Minibinder mutants against an NADH:ubiquinone oxidoreductase subunit

The target is a bacterial NADH:ubiquinone oxidoreductase 30kDa subunit domain-containing protein.

Target sequence: MMDTLRLLGAITALEPRAKQKENTDRAAVEVPVDAFYSLMGRLKSDPQLAFDMLYTHTAVDWSAKGEGPGEFELVYQLYSMTHGHYLLVSTRIPRDNPVAPTVSPIWKIAEWQEREVYDMFGVLYENHRDLRRLFLEDGWNGFPLRKDYKDEFMLERPE

Starting binder: SVERIEIYVFLMRFRERVRGMSREQQEKTLKNLREKMSEEEDPEFIIGYEEMIAILEELLAADEQ

This is the structural model for those sequences.
Amino acid sequence: MMDTLRLLGAITALEPRAKQKENTDRAAVEVPVDAFYSLMGRLKSDPQLAFDMLYTHTAVDWSAKGEGPGEFELVYQLYSMTHGHYLLVSTRIPRDNPVAPTVSPIWKIAEWQEREVYDMFGVLYENHRDLRRLFLEDGWNGFPLRKDYKDEFMLERPE
Amino acid sequence: SVERIEIYVFLMRFRERVRGMSREQQEKTLKNLREKMSEEEDPEFIIGYEEMIAILEELLAADEQ
């Protein structure tokens, strides 16, 4: 089992543009989206890391202030059954063009987790086999977990 | 297995999310899942749809009281 400092050091050695996130209870890094897929693949395949489980995936809506469109932060909680260690990985994408690579070739469960995030936030996962709504009907208008979502029948959505 | 643990975790989160929905939304979600399952050919995903459907059926039945 690798402690937090050693784990973050190993990740930074693999991807120098990964940055430690502060104010987290476990090891956490943020990586630019153009380096994200390669890092995720190595997190699973490297024997010292061996992140064989994608525990959860969600998005955080960082609505714009000022003139920018805002961002989504895509958050992945990884676990190693082999080593018993956790890692939180995040990447940021523009809210007005919310595209990220699918990680379903790395963790099959991502196919469902990504459909959930698409359904709720409207994030598009490139190369996903079947990116369709999971919870809401196909004709549903909009993405109900976005902070600017309005629906006459749903005046406010709980988190 | 890792995959079964991942599925279990997903279903736990799914249950919590749909429990927070109105009854009307739960019924619409149930209808959508049934339609999607009828189009699915992957046996693993079919089982996942069956489990999600069962969760919603349980919640809707409990609310009839």

Every structure and binding outcome here is a prediction, with no affinity measurement behind it.

The first mutant is F10Y+R17Y, both in binder helix 1. F10 rests against target W112, Q113 and L134, while R17 forms a salt bridge with target E116 and touches F135. Predicted binding is reduced. Y10 gains a hydrogen bond to E116 but leaves L134, and Y17 keeps only F135. A hydroxyl may sit poorly in the largely nonpolar site around position 10, though either mutation could be responsible.

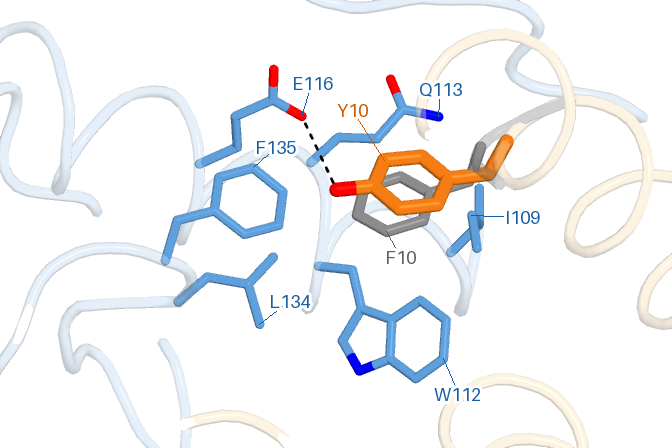
F10Y near target W112, Q113, E116 and L134, with the old side chain gray, the new one orange and target residues blue. Dashes in these pictures mark polar contacts in a single prediction; the text follows the consensus of the predictions, so the two can differ.

E3F+E6D alters the binder's N-terminal loop and helix 1. E3 only grazes target K108, whereas E6 lies against target M53 and I109 and hydrogen-bonds to the L54 backbone. Predicted binding is essentially unchanged, so the starting design remains the current lead. F3 settles against K108 and I109, and the shorter D6 retains only I109. New packing at one position may offset the shorter reach at the other.

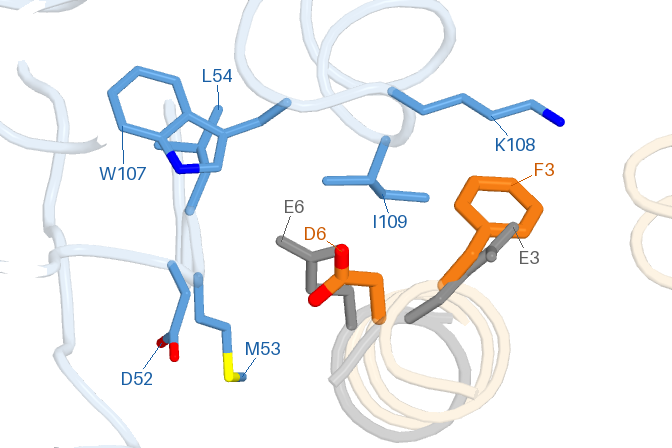
E6D and E3F with target M53, L54, K108 and I109.

In R13K+T29A, the helix 1 arginine touches target T56 and pairs with E116, and the helix 2 threonine contacts target F135 and hydrogen-bonds to its backbone. The mutant comes out behind in the prediction. K13 keeps the charge but hardly reaches T56, H57 or E116, and A29 touches F135 without the hydrogen bond. Both losses plausibly matter, and positive charge alone does not preserve the salt bridge.

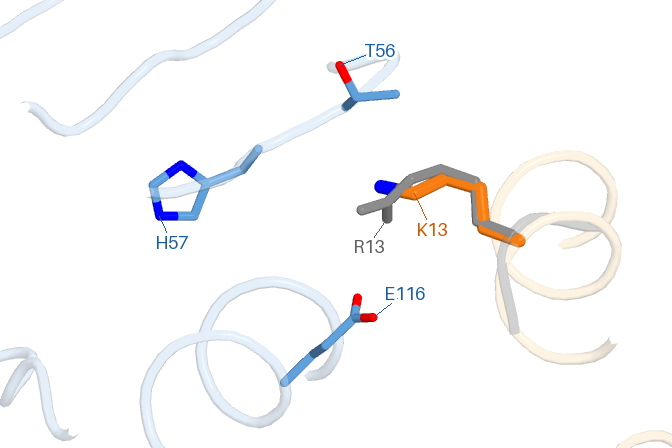
R13K with target T56, H57 and E116.

E6F+L33I replaces the glutamate that binds the target L54 backbone, along with a helix 2 leucine that brushes target L134. Predicted affinity falls sharply. F6 contacts D52, M53 and I109 but cannot make the hydrogen bond, and I33 stays as peripheral as the leucine. A bulky ring probably suits this polar strand edge poorly.

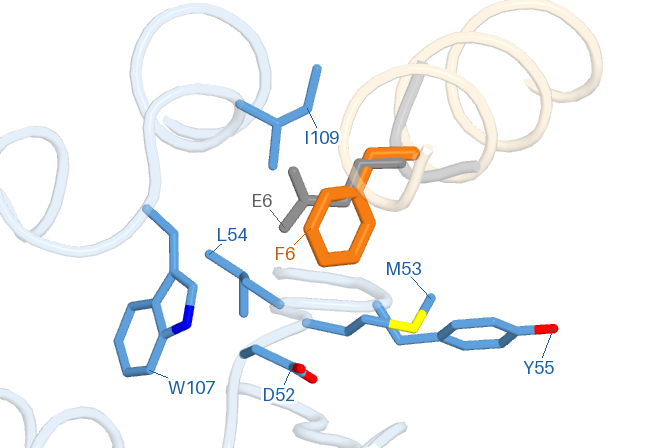
E6F with target D52, M53, L54 and I109.

E3Q+F10L changes the loop residue skimming target K108 and the ring lying against target W112, Q113 and L134. Predicted binding is weaker. Q3 still makes little contact. L10 holds W112 and Q113 but loses L134, and binder T29 loses its hydrogen bond to target F135. Leucine seems too small to span the site.

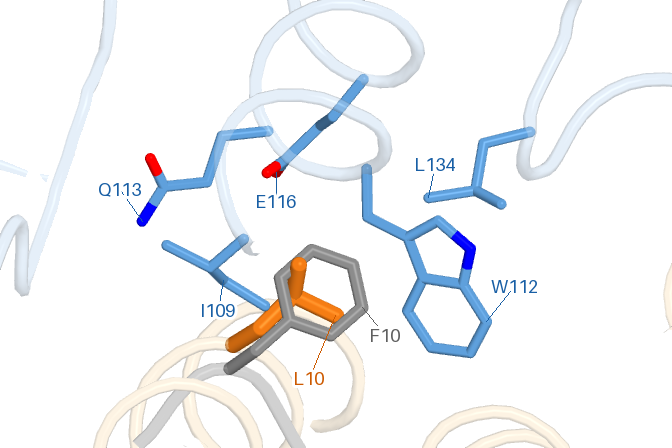
F10L with target W112, Q113 and L134.

E6K+F10Y changes the helix 1 residues that meet target M53, L54 and I109 on one side and W112, Q113 and L134 on the other. It comes out far behind in the prediction. The binder cannot be placed reliably, so no new contacts can be described. Y10 still allowed a defined complex in the first mutant, which casts suspicion on the charge reversal at position 6.

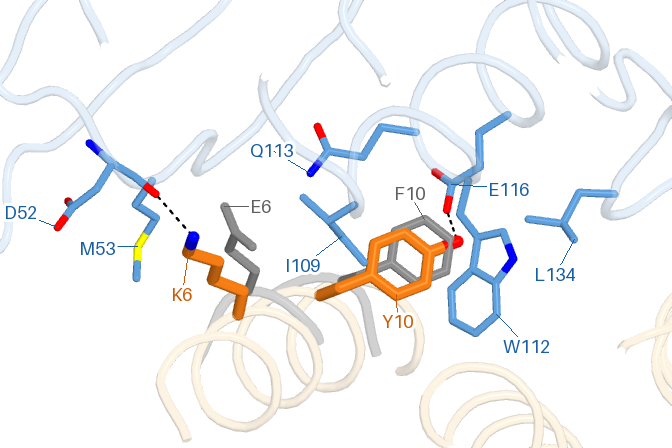
F10Y and E6K with target M53, I109, W112, Q113 and L134.

R17I+M21F changes the arginine paired with target E116 and a methionine in the loop after helix 1, both of which touch target F135. Predicted binding is greatly improved, and this mutant becomes the current lead. I17 keeps F135, F21 reaches both F135 and L136, and binder R13 now lies along E116 as well as pairing with it. Better hydrophobic cover of this target loop is the likely gain, though the two mutations cannot be separated. The salt bridge from position 17 appears dispensable.

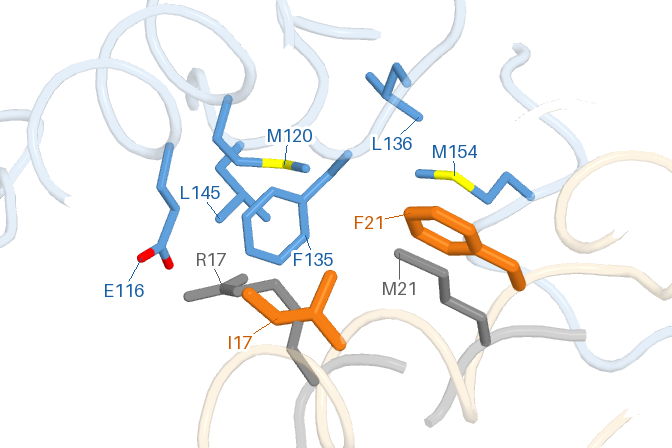
R17I and M21F with target E116, F135 and L136.

F10N+D42E is built on that lead, where F10 touches target F135 as well as W112, Q113 and L134. D42, in the loop before binder helix 3, pairs with target K108. Predicted affinity drops steeply. No dependable binding mode emerges. Since E42 conserves the charge, the likelier cause is a small polar amide replacing a large nonpolar ring.

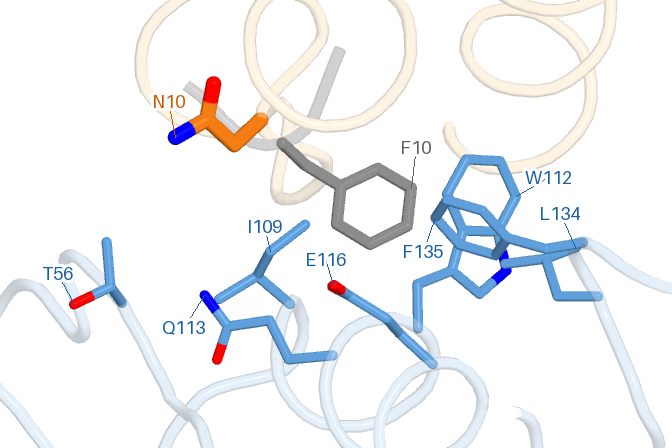
F10N, laid onto the earlier design's pose, with target W112, Q113, L134 and F135.

Q25H+D42N alters the same aspartate opposite target K108, plus a helix 2 glutamine that hydrogen-bonds to target E137 and touches W140. Predicted binding is much weaker. H25 keeps only W140, and neutral N42 scarcely meets K108. Losing polar links in separate parts of the interface may account for the drop.

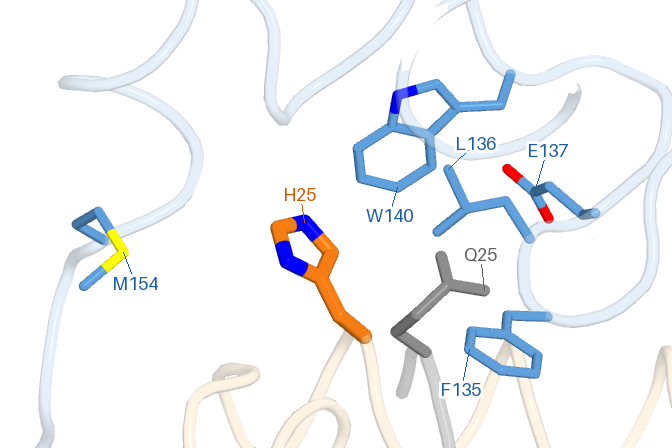
Q25H with target E137 and W140.

F10I+T29W swaps the ring beside target W112 and L134 and the threonine bonded to the target F135 backbone. The mutant is far inferior by the score. Its placement is too uncertain to read contacts from. Isoleucine may underfill the site at position 10, while tryptophan may crowd the F135 loop.

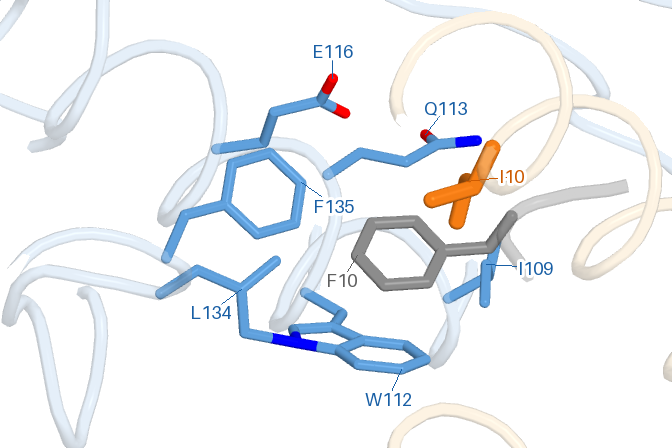
F10I with target W112, Q113, L134 and F135.

In V2I+R13F, the valine of the N-terminal loop sits against target D52, M53 and M81, and the arginine pairs with target E116. Predicted binding is reduced. I2 keeps the same partners, whereas F13 touches T56 and gives up E116. With R17 already gone, this removes the remaining salt bridge to E116, the probable cost.

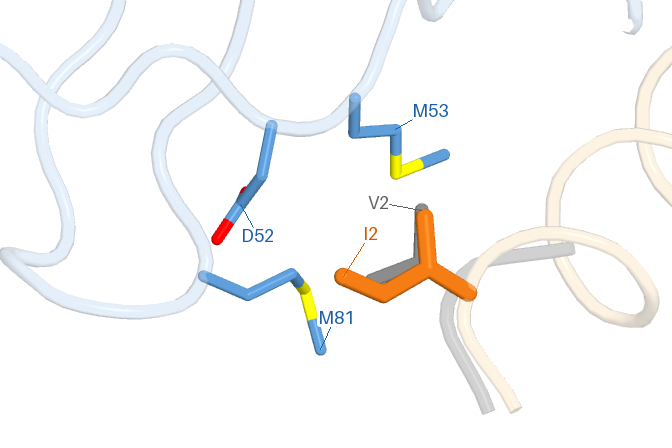
V2I with target D52, M53 and M81.

V2N+N32I changes that valine beside target D52, M53 and M81, and a helix 2 asparagine in faint contact with target L136 and D138. Predicted affinity falls a long way. N2 trades its packing for a hydrogen bond to the D52 backbone. I32 meets L136 and E137, but binder K36 loses its salt bridge to target D138. Lost nonpolar contact at the terminus and disturbance along helix 2 could both contribute.

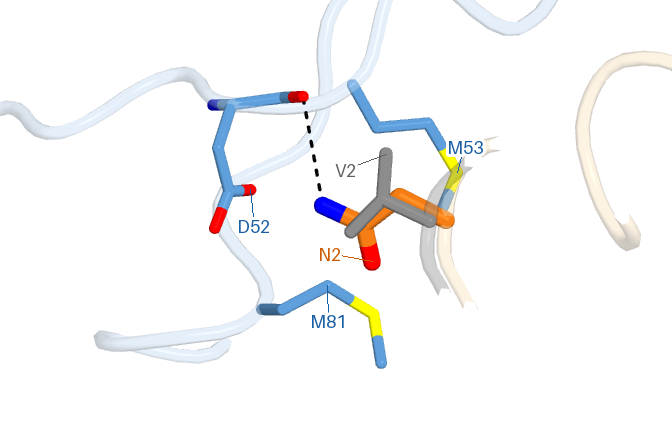
V2N with target D52, M53 and M81.

E6F+I7L removes the hydrogen bond from E6 to target L54 and changes the neighboring isoleucine, which grazes target I109. The mutant finishes well behind in the prediction. F6 lies against M53 and Y55, L7 has no lasting contact, and binder I5 and F10 lose target M53 and L134 respectively. A second large drop with F6, under a different companion mutation, suggests that the ring unsettles helix 1.

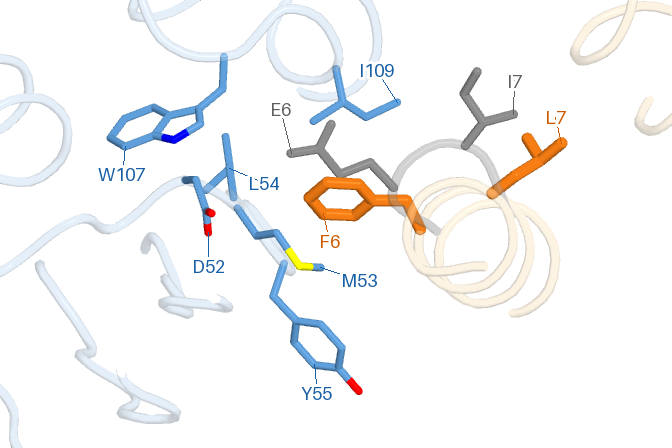
E6F and I7L with target M53, L54, Y55 and I109.

F14L+N32H replaces a helix 1 ring touching target F135 and the asparagine at the fringe of target L136 and D138. Predicted binding is weaker. L14 still meets F135, and H32 contacts L134 and F135 and hydrogen-bonds to the R133 and L136 backbones. These added contacts do not explain the result, although leucine may cover F135 less fully than phenylalanine.

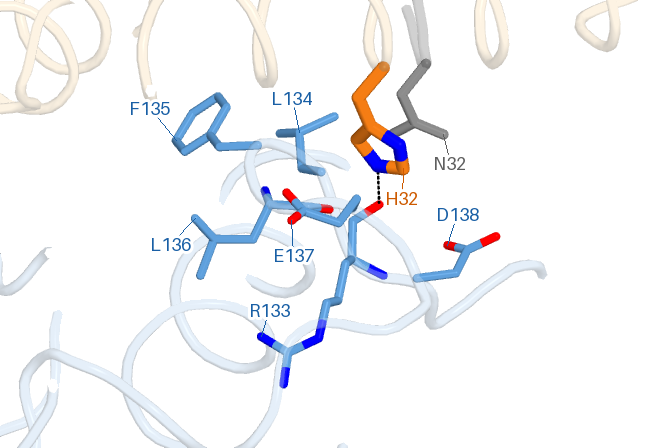
N32H with target R133, L134, F135 and L136.

R13M+Q25D changes the binder's partners for target E116 and for target E137 and W140. Predicted binding is greatly reduced. M13 makes no sustained contact, and D25 keeps only W140. Binder Y49 also loses its hydrogen bond to target R115. The missing E116 salt bridge probably hurts, and D25 may add repulsion near E137.

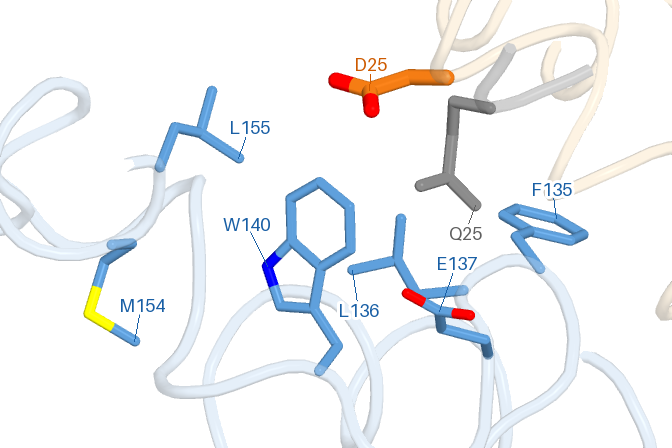
Q25D with target E137 and W140.

In I5F+K28I, the helix 1 isoleucine rests on target M53 and M81, and the helix 2 lysine forms a salt bridge with target E137. Predicted affinity falls heavily. F5 retains only M53, I28 touches E137 without charge pairing, and binder Q25 loses its hydrogen bond to E137. The ring may fit poorly beside the methionines, or the beta-branched isoleucine may suit helix 2 badly.

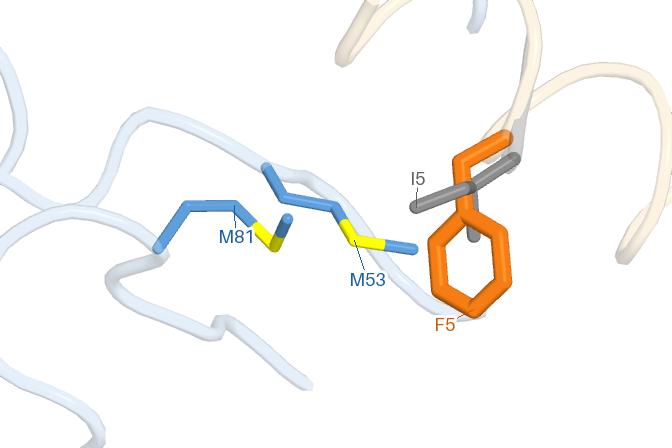
I5F with target M53 and M81.

R13Y+L33Y puts tyrosines in place of the arginine paired with target E116 and the leucine skirting target L134. By the score it is markedly inferior. Y13 hydrogen-bonds to E116 and Y33 to the L134 backbone, but binder Q25 loses both E137 and W140. A neutral hydrogen bond seems a poor substitute for the salt bridge, and the bulk of Y33 may shift helix 2.

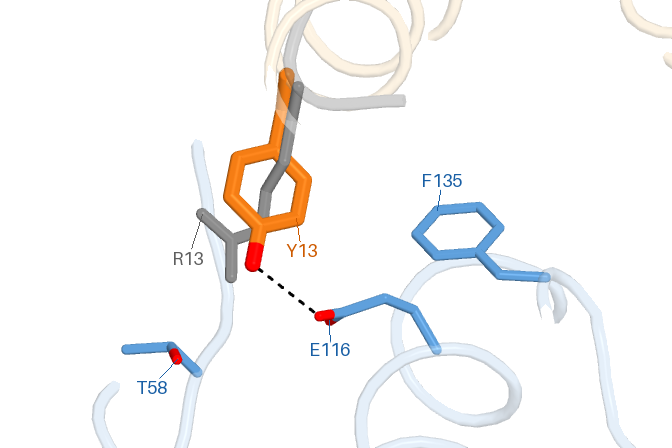
R13Y with target T58, E116 and F135.

V2M+K28L changes the valine against target D52, M53 and M81 and the lysine paired with target E137. Predicted binding is stronger, and the mutant becomes the current lead. M2 moves over to K108 and I109, while binder E3 takes up contact with M81. L28 touches E137, which loses both its salt bridge and its hydrogen bond from binder Q25. The rearranged terminus may supply the gain, though neither mutation is tested alone. Those polar links to E137 look dispensable, so their loss is unlikely to explain the earlier drops by itself.

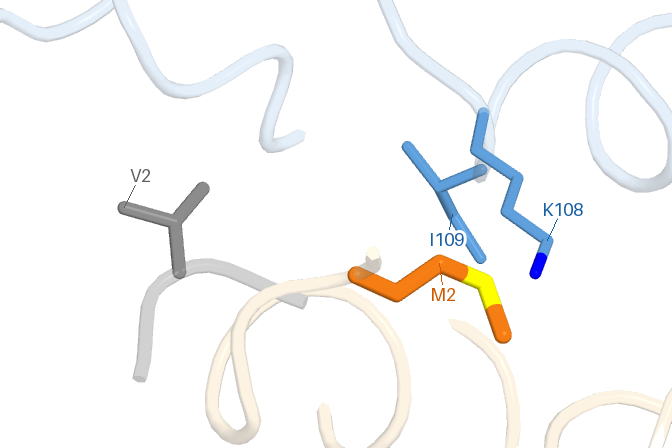
V2M, with the old binder laid onto the new pose, beside target K108 and I109.

The best design overall carries V2M+R17I+M21F+K28L. Its predicted binding is far stronger than the starting design's, and its interface is modelled with confidence.

Final binder: SMERIEIYVFLMRFREIVRGFSREQQELTLKNLREKMSEEEDPEFIIGYEEMIAILEELLAADEQ

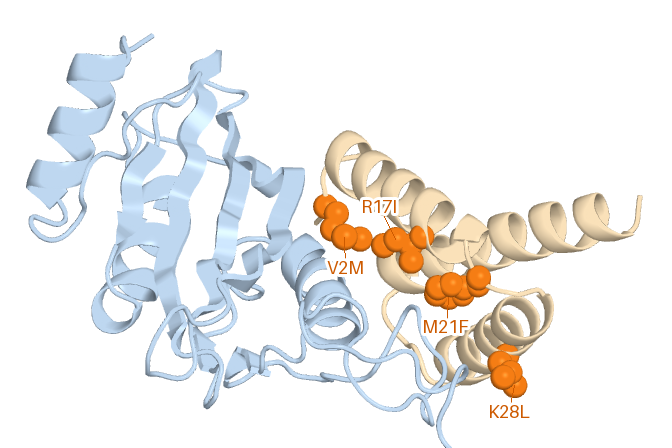
The final complex, with the target pale blue, the binder pale orange and side chains that differ from the start as orange spheres.

The predictions favor hydrophobic cover of target W112, L134, F135 and L136, with the caveat that every mutation is tested in a pair. Binder F10 is central, and every mutant replacing it falls behind. F14, I17 and F21 surround target F135, while F45, Y49 and M52 from binder helix 3 lie against W112. Near the N-terminus, the favored combination is methionine at position 2, reaching target K108 and I109, and isoleucine at position 5, against M53.

Among polar side chains, the predictions favor keeping binder R13 opposite target E116, T29 at the F135 backbone, Q25 beside W140 and an acid at position 42 facing K108. Position 6 suits an acid, with glutamate reaching the L54 backbone and aspartate tolerated alongside F3. Positions 17 and 28 can give up their salt bridges for isoleucine and leucine respectively. The changes to avoid are phenylalanine or lysine at 6, smaller or more polar residues at 10, replacement of R13, and probably bulky rings at 5, 29 and 33. Extra hydrogen bonds alone are no guarantee of stronger predicted binding.